The target is a putative plasmid stabilization protein, ParE, from Gammaproteobacteria.

Target sequence: MAAAKAKFTLSARADLAEIKCYSLEQWGPLQAKSYLHTIKQATELLAEQPRLGKARPDIKINAYSFPVKSHVIYYLAYPEYITVFAVLGESMLPKPHLETRLTN

Starting minibinder sequence: NNDDEYTPESEERLKRFKRAMKIIVEVSGDNIEDIREQLRRLVESMAKSRALKRVMEEEARKRLEEAKREAAERAAQ

Structure prediction before any mutation:
């Protein structure tokens, strides 16, 4: 059985780069690597089990959110894969950051 | 019929379930209520038979109790 895939939008990749930079500055390279690995493990799990996240029909019908440490992964679920479109700090308001990412 | 059958496919599915539990606990930190709910959802998603569901529920119960003990130990520092 083929493994499900997690795909990342340009915006989600930018979010991860910002998290990496912040984590390097705050905690150093070892802890930053561990934190990004934890986020990556979560995205792989969500690709296999997309309904683990909280449904977010307020954002889009097939959108979900899933907390990882101090961040929240936002993704769209499709039959064979997920698309991660944001990874935002848990204290950030989602609506201002997400509306432009999903309008095209 | 197949609801109570334990097969090689059930064994492989249980292995994937145990890996997923490890990840859930790791990414949730010490948030026991998140772990409880996410393990419940995982069982619902992965159990294909009543026999497998019973095994997964027991594994999830054990892991949840372990997570509670680990969180209590960290809080006592």

All structures and changes in binding described here are a computational model's predictions, and none comes from experiment.

Problem. The first candidate combines A20P and I23V in the binder's first helix with Q38R in its second. How does it compare with the starting design?

Solution. It ranks lower, and the starting design remains the current lead. Originally, Ala20 grazes target Leu45, Ile23 rests against target Gln41 and Leu45, and Gln38 meets target Phe66. The candidate cannot be placed reliably. Proline may distort the helix, but no single change can be blamed.

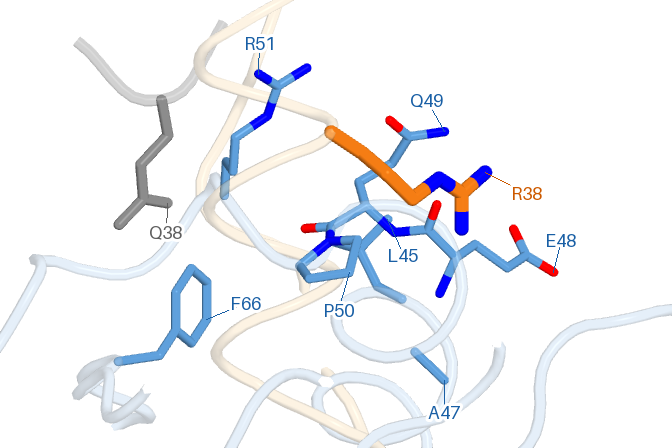
Q38R overlaid on the earlier pose near target Leu45, Gln49 and Phe66, with the old side chain gray, the new one orange and target residues blue. The close-ups each come from a single predicted structure, whose polar contacts are dashed; the text counts only contacts that most of the models share.

Problem. What does E26K, a charge reversal in the first helix, do?

Solution. It is computed to be favorable and becomes the current lead. Glu26 offers only a backbone hydrogen bond to target Lys69. Lysine keeps this, lies against target Thr38 and hydrogen-bonds to target Gln41. Its long chain and terminal amine probably suit this partly polar patch.

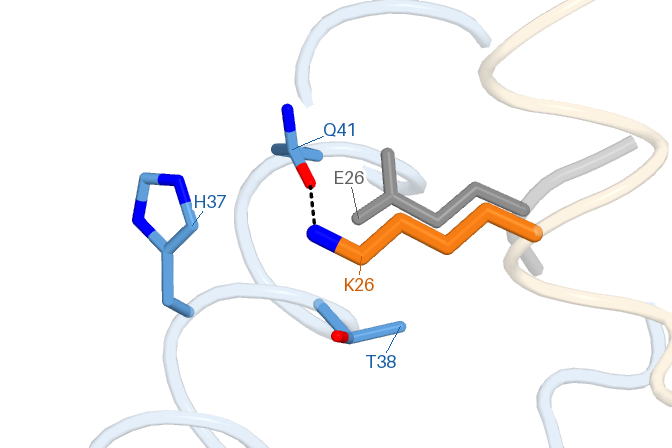
E26K with target His37, Thr38 and Gln41.

Problem. How does K26L fare at the same position?

Solution. It scores below the current lead, so lysine stays. Leucine preserves the contacts with target Thr38 and Lys69 but cannot hydrogen-bond to target Gln41. Losing touch with that glutamine is the likely cost.

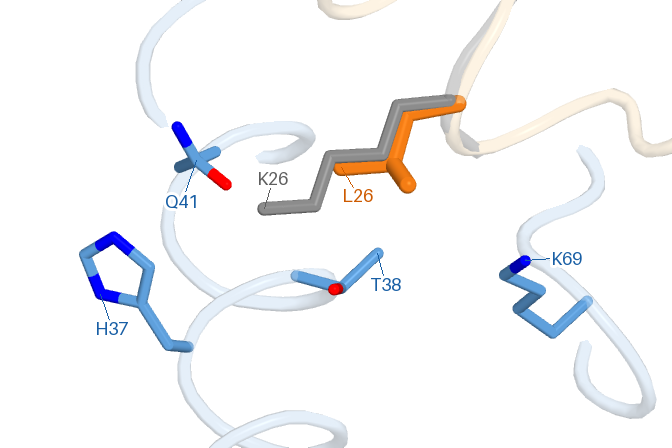
K26L with target Thr38, Gln41 and Lys69.

Problem. S28Q lengthens a polar side chain in the first helix. What follows?

Solution. The calculation favors it, and it is carried forward. Ser28 has no lasting target contact, whereas glutamine reaches far enough to hydrogen-bond to the backbone of target Pro67. Binder Leu42 also gains target Gln49, while binder Lys26 loses target Thr38 and Lys69, and binder Val27 loses target Phe66. The new bond to the target's strand appears to outweigh those losses.

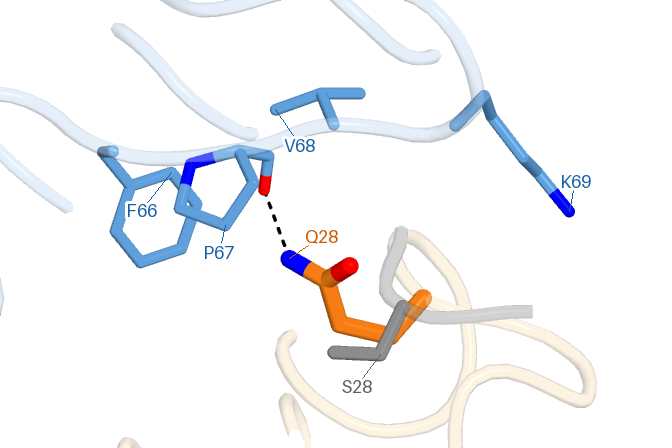
S28Q with target Phe66, Pro67, Val68 and Lys69.

Problem. What happens when I24G in the first helix joins L42R and M46L in the second?

Solution. The candidate ranks far lower and is dropped. In the current lead, Ile24 covers target Leu45 and Leu52, Leu42 meets target Gln49 and Leu52, and Met46 touches target Gln49. No dependable binding arrangement emerges afterward. Removing one hydrophobic side chain and charging another could spoil this patch, though the separate effects are unknown.

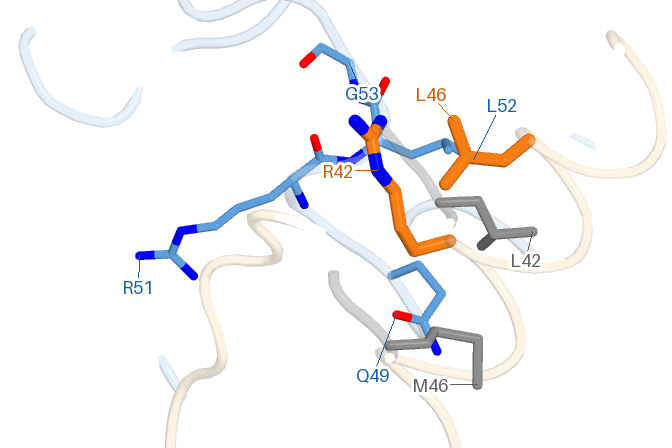
L42R and M46L overlaid on the earlier pose near target Gln49, Arg51 and Leu52.

Problem. K26Y puts an aromatic ring in the first helix. Where does it rank?

Solution. It is predicted to be harmless but no better, and lysine is retained. Lys26 now touches and hydrogen-bonds to target Gln41. Tyrosine gives up the bond but lies across both target Gln41 and Thr38, so broader packing may compensate.

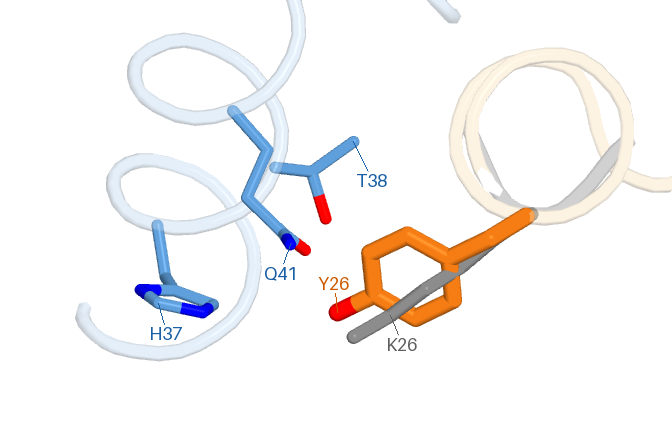
K26Y with target His37, Thr38 and Gln41.

Problem. What is the effect of V27A, which shrinks a first-helix side chain?

Solution. It scores above the current lead and replaces it. Val27 leans on target Thr38 and Ala42. Alanine instead meets target Val68 and makes a backbone-to-backbone hydrogen bond with target Lys69, suggesting that a small residue lets the helix settle closer.

Elsewhere, binder Ala20 gains packing against target Leu45, and binder Lys26 trades target Gln41 for Thr38. Binder Arg41 leaves target Lys54 and bonds to the backbone of target Gly53.

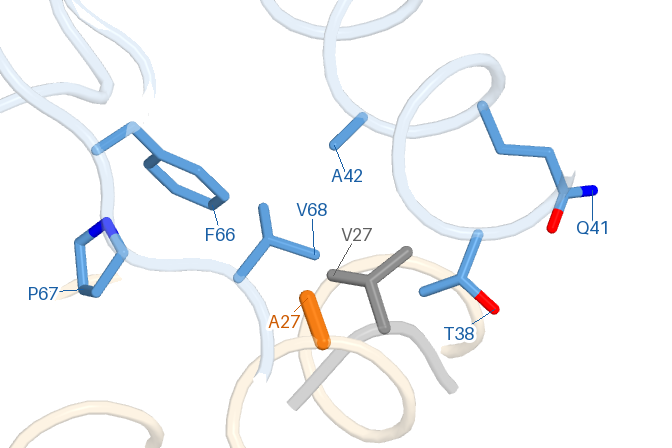
V27A with target Thr38, Ala42 and Val68.

Problem. How does the second helix respond to M46E?

Solution. The change is strongly disfavored by the calculation and is not kept. Met46 rests against target Gln49, while the glutamate candidate has no trustworthy placement. A carboxylate may be costly to shield from water where a flexible, nonpolar side chain fits.

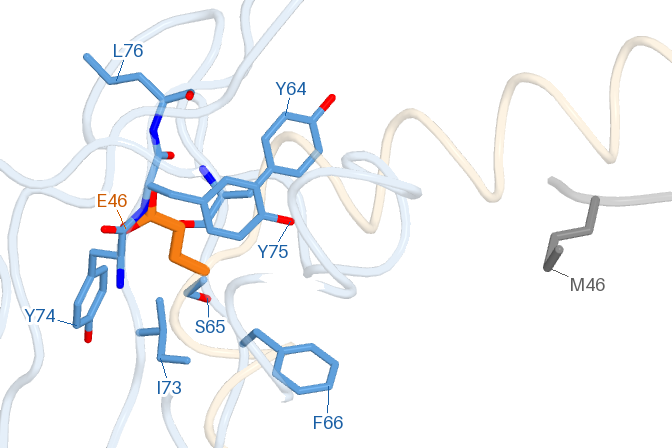
M46E overlaid on the earlier pose, with target Tyr64, Phe66 and Tyr75.

Problem. The next candidate has R13E and A27Y in the first helix and Q38L in the second. How does it compare?

Solution. It scores far below the current lead and is set aside. Beforehand, Arg13 has no persistent target contact, Ala27 sits against target Val68 and Lys69, and Gln38 touches target Phe66. Afterward, the model cannot settle on a complex. Crowding by tyrosine is plausible, but this combination cannot establish it.

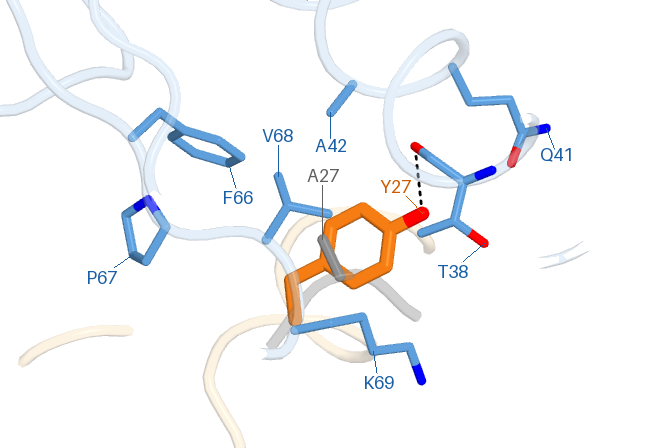
A27Y with target Thr38, Ala42, Val68 and Lys69.

Problem. What comes of I24H in the first helix?

Solution. It is predicted to be very harmful, so isoleucine stays. Ile24 lies between target Leu45 and Leu52, and with histidine the binder's position becomes uncertain. A flat, polar ring is probably a poor partner for these leucines.

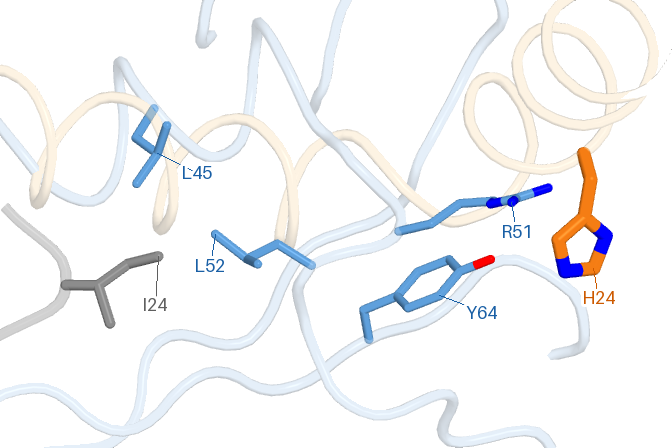
I24H overlaid on the earlier pose near target Leu45 and Leu52.

Problem. A20G removes a methyl group from the first helix. What is the result?

Solution. It ranks about level with the current lead, which keeps alanine. Ala20 nestles against target Leu45, whereas glycine only skims it. That small contact seems to contribute little.

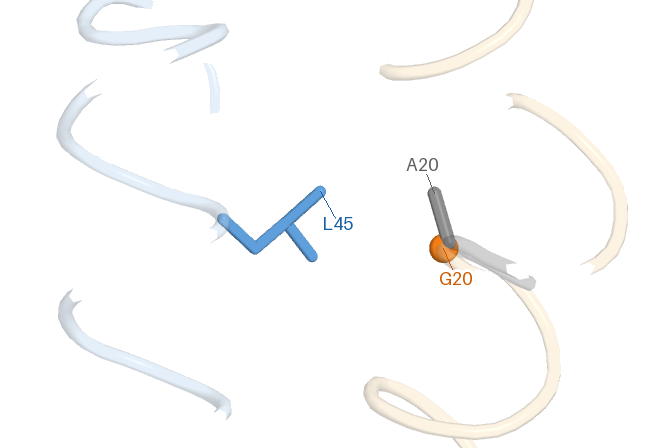
A20G with target Leu45.

Problem. How does I24V, which shortens a first-helix side chain by one carbon, fare?

Solution. It is computed to be unfavorable and is discarded. Valine only brushes target Leu45 and Leu52, both of which isoleucine contacts fully. Together with the histidine result, this suggests that the site needs both nonpolar character and sufficient reach.

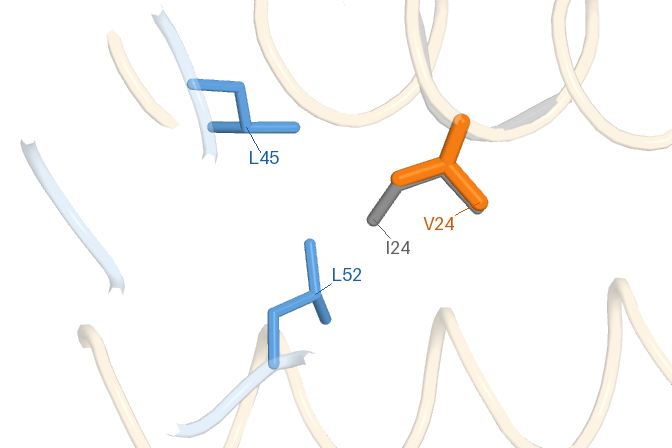
I24V with target Leu45 and Leu52.

Problem. What does A27Y do on its own?

Solution. It ranks far lower, and alanine remains. Ala27 fits against target Val68 and bonds to the backbone of target Lys69, but tyrosine leaves no convincing complex, probably for lack of room. This change alone could account for the earlier result with R13E and Q38L, whose own effects that candidate leaves open.

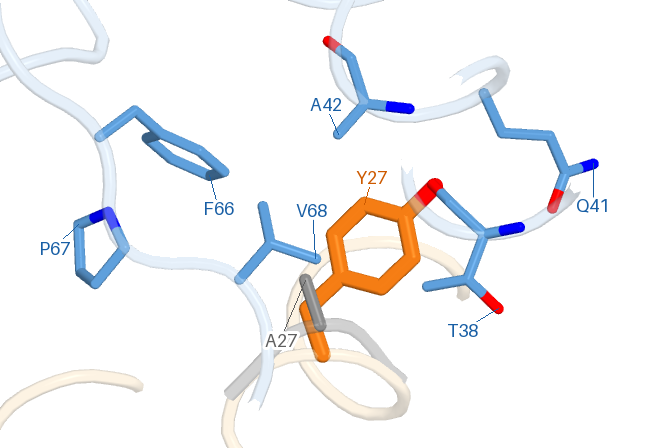
A27Y with target Thr38, Ala42 and Val68.

Problem. A20I adds a branched side chain to the first helix. How is it judged?

Solution. The calculation disfavors it heavily, and it is dropped. Isoleucine still touches target Leu45, as alanine does, but binder Ile23 and Ile24 both lose that leucine, and binder Lys26 loses target Thr38. The extra bulk appears to prop the helix away from the target, which fits the tolerance for glycine.

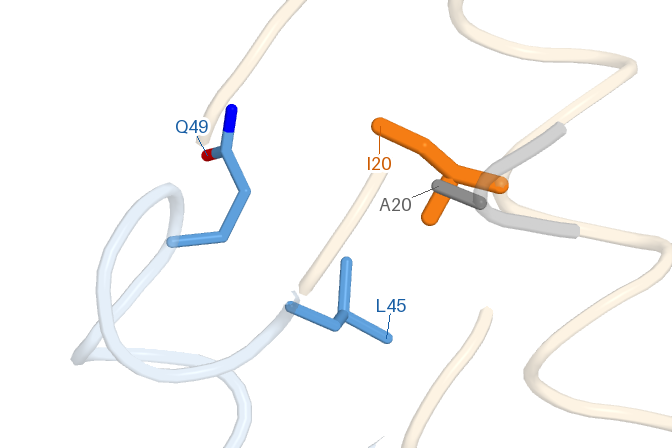
A20I with target Leu45 and Gln49.

Problem. What happens with A27E in the first helix?

Solution. It scores far below the current lead and is not adopted. Alanine's close fit at target Val68 and Lys69 gives way to an unreliable placement. Although that lysine is positive, the existing bond is to its backbone, and glutamate probably brings too much bulk and charge into a tight space.

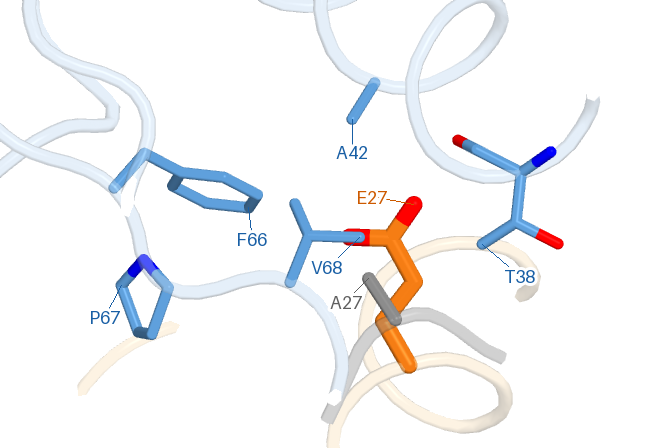
A27E with target Thr38, Ala42, Phe66 and Val68.

Problem. S45L swaps a hydroxyl-bearing side chain for a nonpolar one in the second helix. What is the outcome?

Solution. It is predicted to be helpful and becomes the current lead. Ser45 hydrogen-bonds to target Gln49. Leucine forfeits that bond but fits against target Gln49, Arg51 and Leu52. Even polar residues have nonpolar stems, and covering these along with the target's leucine is probably worth more than the bond.

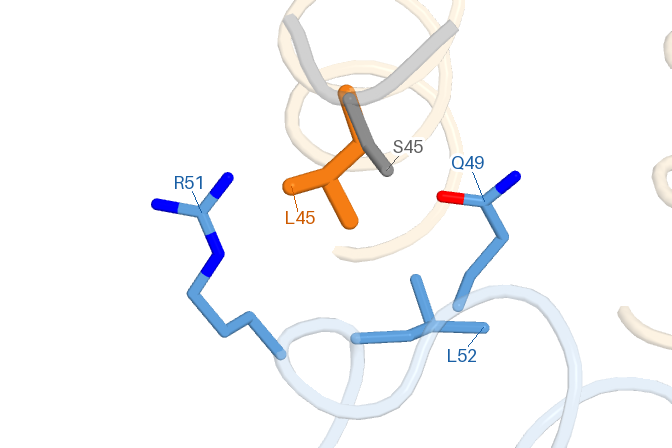
S45L with target Gln49, Arg51 and Leu52.

Problem. How do D34M and Q38L in the second helix fare together with L64F in the third?

Solution. The candidate ranks higher, and all three changes are carried forward. Asp34 scarcely reaches target Pro67, whereas methionine rests against it. Leu38 keeps glutamine's contact with target Phe66 and adds target Leu52. Binder position 64 has no regular target contact before or after. Better hydrophobic coverage is a reasonable explanation, but the credit belongs to the set.

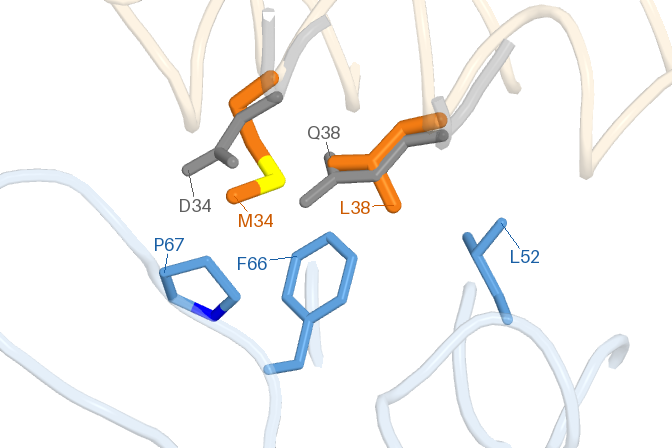
Q38L and D34M with target Leu52, Phe66 and Pro67.

Problem. What does Q28W do in the first helix?

Solution. It is computed to be highly unfavorable, so glutamine stays. Gln28 both touches target Pro67 and hydrogen-bonds to its backbone. Tryptophan retains only the packing, and binder Met34 loses its own contact with that proline. The ring seems to sacrifice a useful bond while crowding a neighbor.

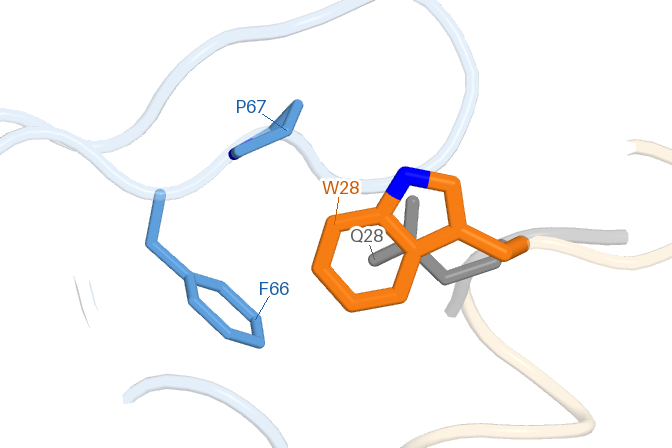
Q28W with target Phe66 and Pro67.

Problem. How does Q28R compare at that position?

Solution. It scores below the current lead and is not kept. Arginine still touches target Pro67, but its hydrogen bond goes to the backbone of target Lys69 instead. Binder Lys26 regains its backbone bond to that lysine, while binder Leu42 loses target Leu52. As with serine and tryptophan, the bond to target Pro67 is absent, which suggests that this particular partner matters.

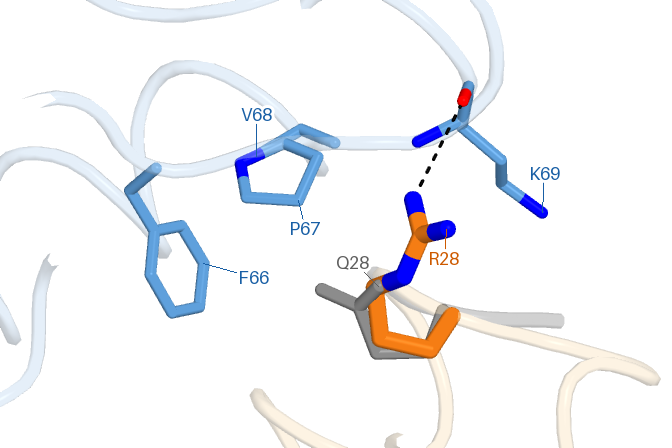
Q28R with target Pro67, Val68 and Lys69.

The best design overall carries E26K, V27A, S28Q, D34M, Q38L, S45L and L64F. It ranks far above the starting design, and the model is confident in its interface.

Final sequence: NNDDEYTPESEERLKRFKRAMKIIVKAQGDNIEMIRELLRRLVELMAKSRALKRVMEEEARKRFEEAKREAAERAAQ

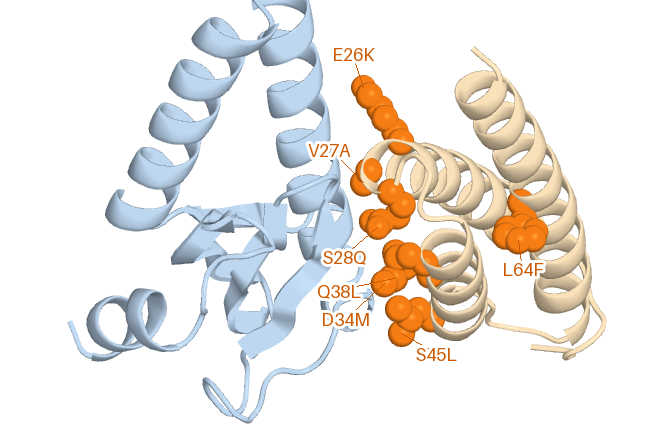
The final complex, with the target pale blue, the binder pale orange and side chains that differ from the start shown as orange spheres.

Against this target, the predictions favor nonpolar coverage of its Leu45, Leu52, Phe66 and Pro67, combined with hydrogen bonds to its backbone at Pro67 and Lys69.

In the binder's first helix, they favor alanine or glycine at 20, isoleucine at 24 between the target's leucines, alanine at 27 for a close approach, and glutamine at 28 to bond with target Pro67. Ile23 adds contact with target Gln41 and Leu45. At 26, lysine or tyrosine suits the patch around target Thr38 and Gln41.

In the binder's second helix, they favor leucine at 45 and methionine at 46. Met34 and Leu38 extend the nonpolar surface, though they are supported only as a set with Phe64. Binder Arg41 and Leu42 both meet target Leu52, and the arginine also bonds to the backbone of target Arg51.

The predictions argue against bulk at binder positions 20 and 27, a shorter or polar side chain at 24, leucine at 26, negative charge at 27 or 46, and replacements at 28 that lose the bond to target Pro67.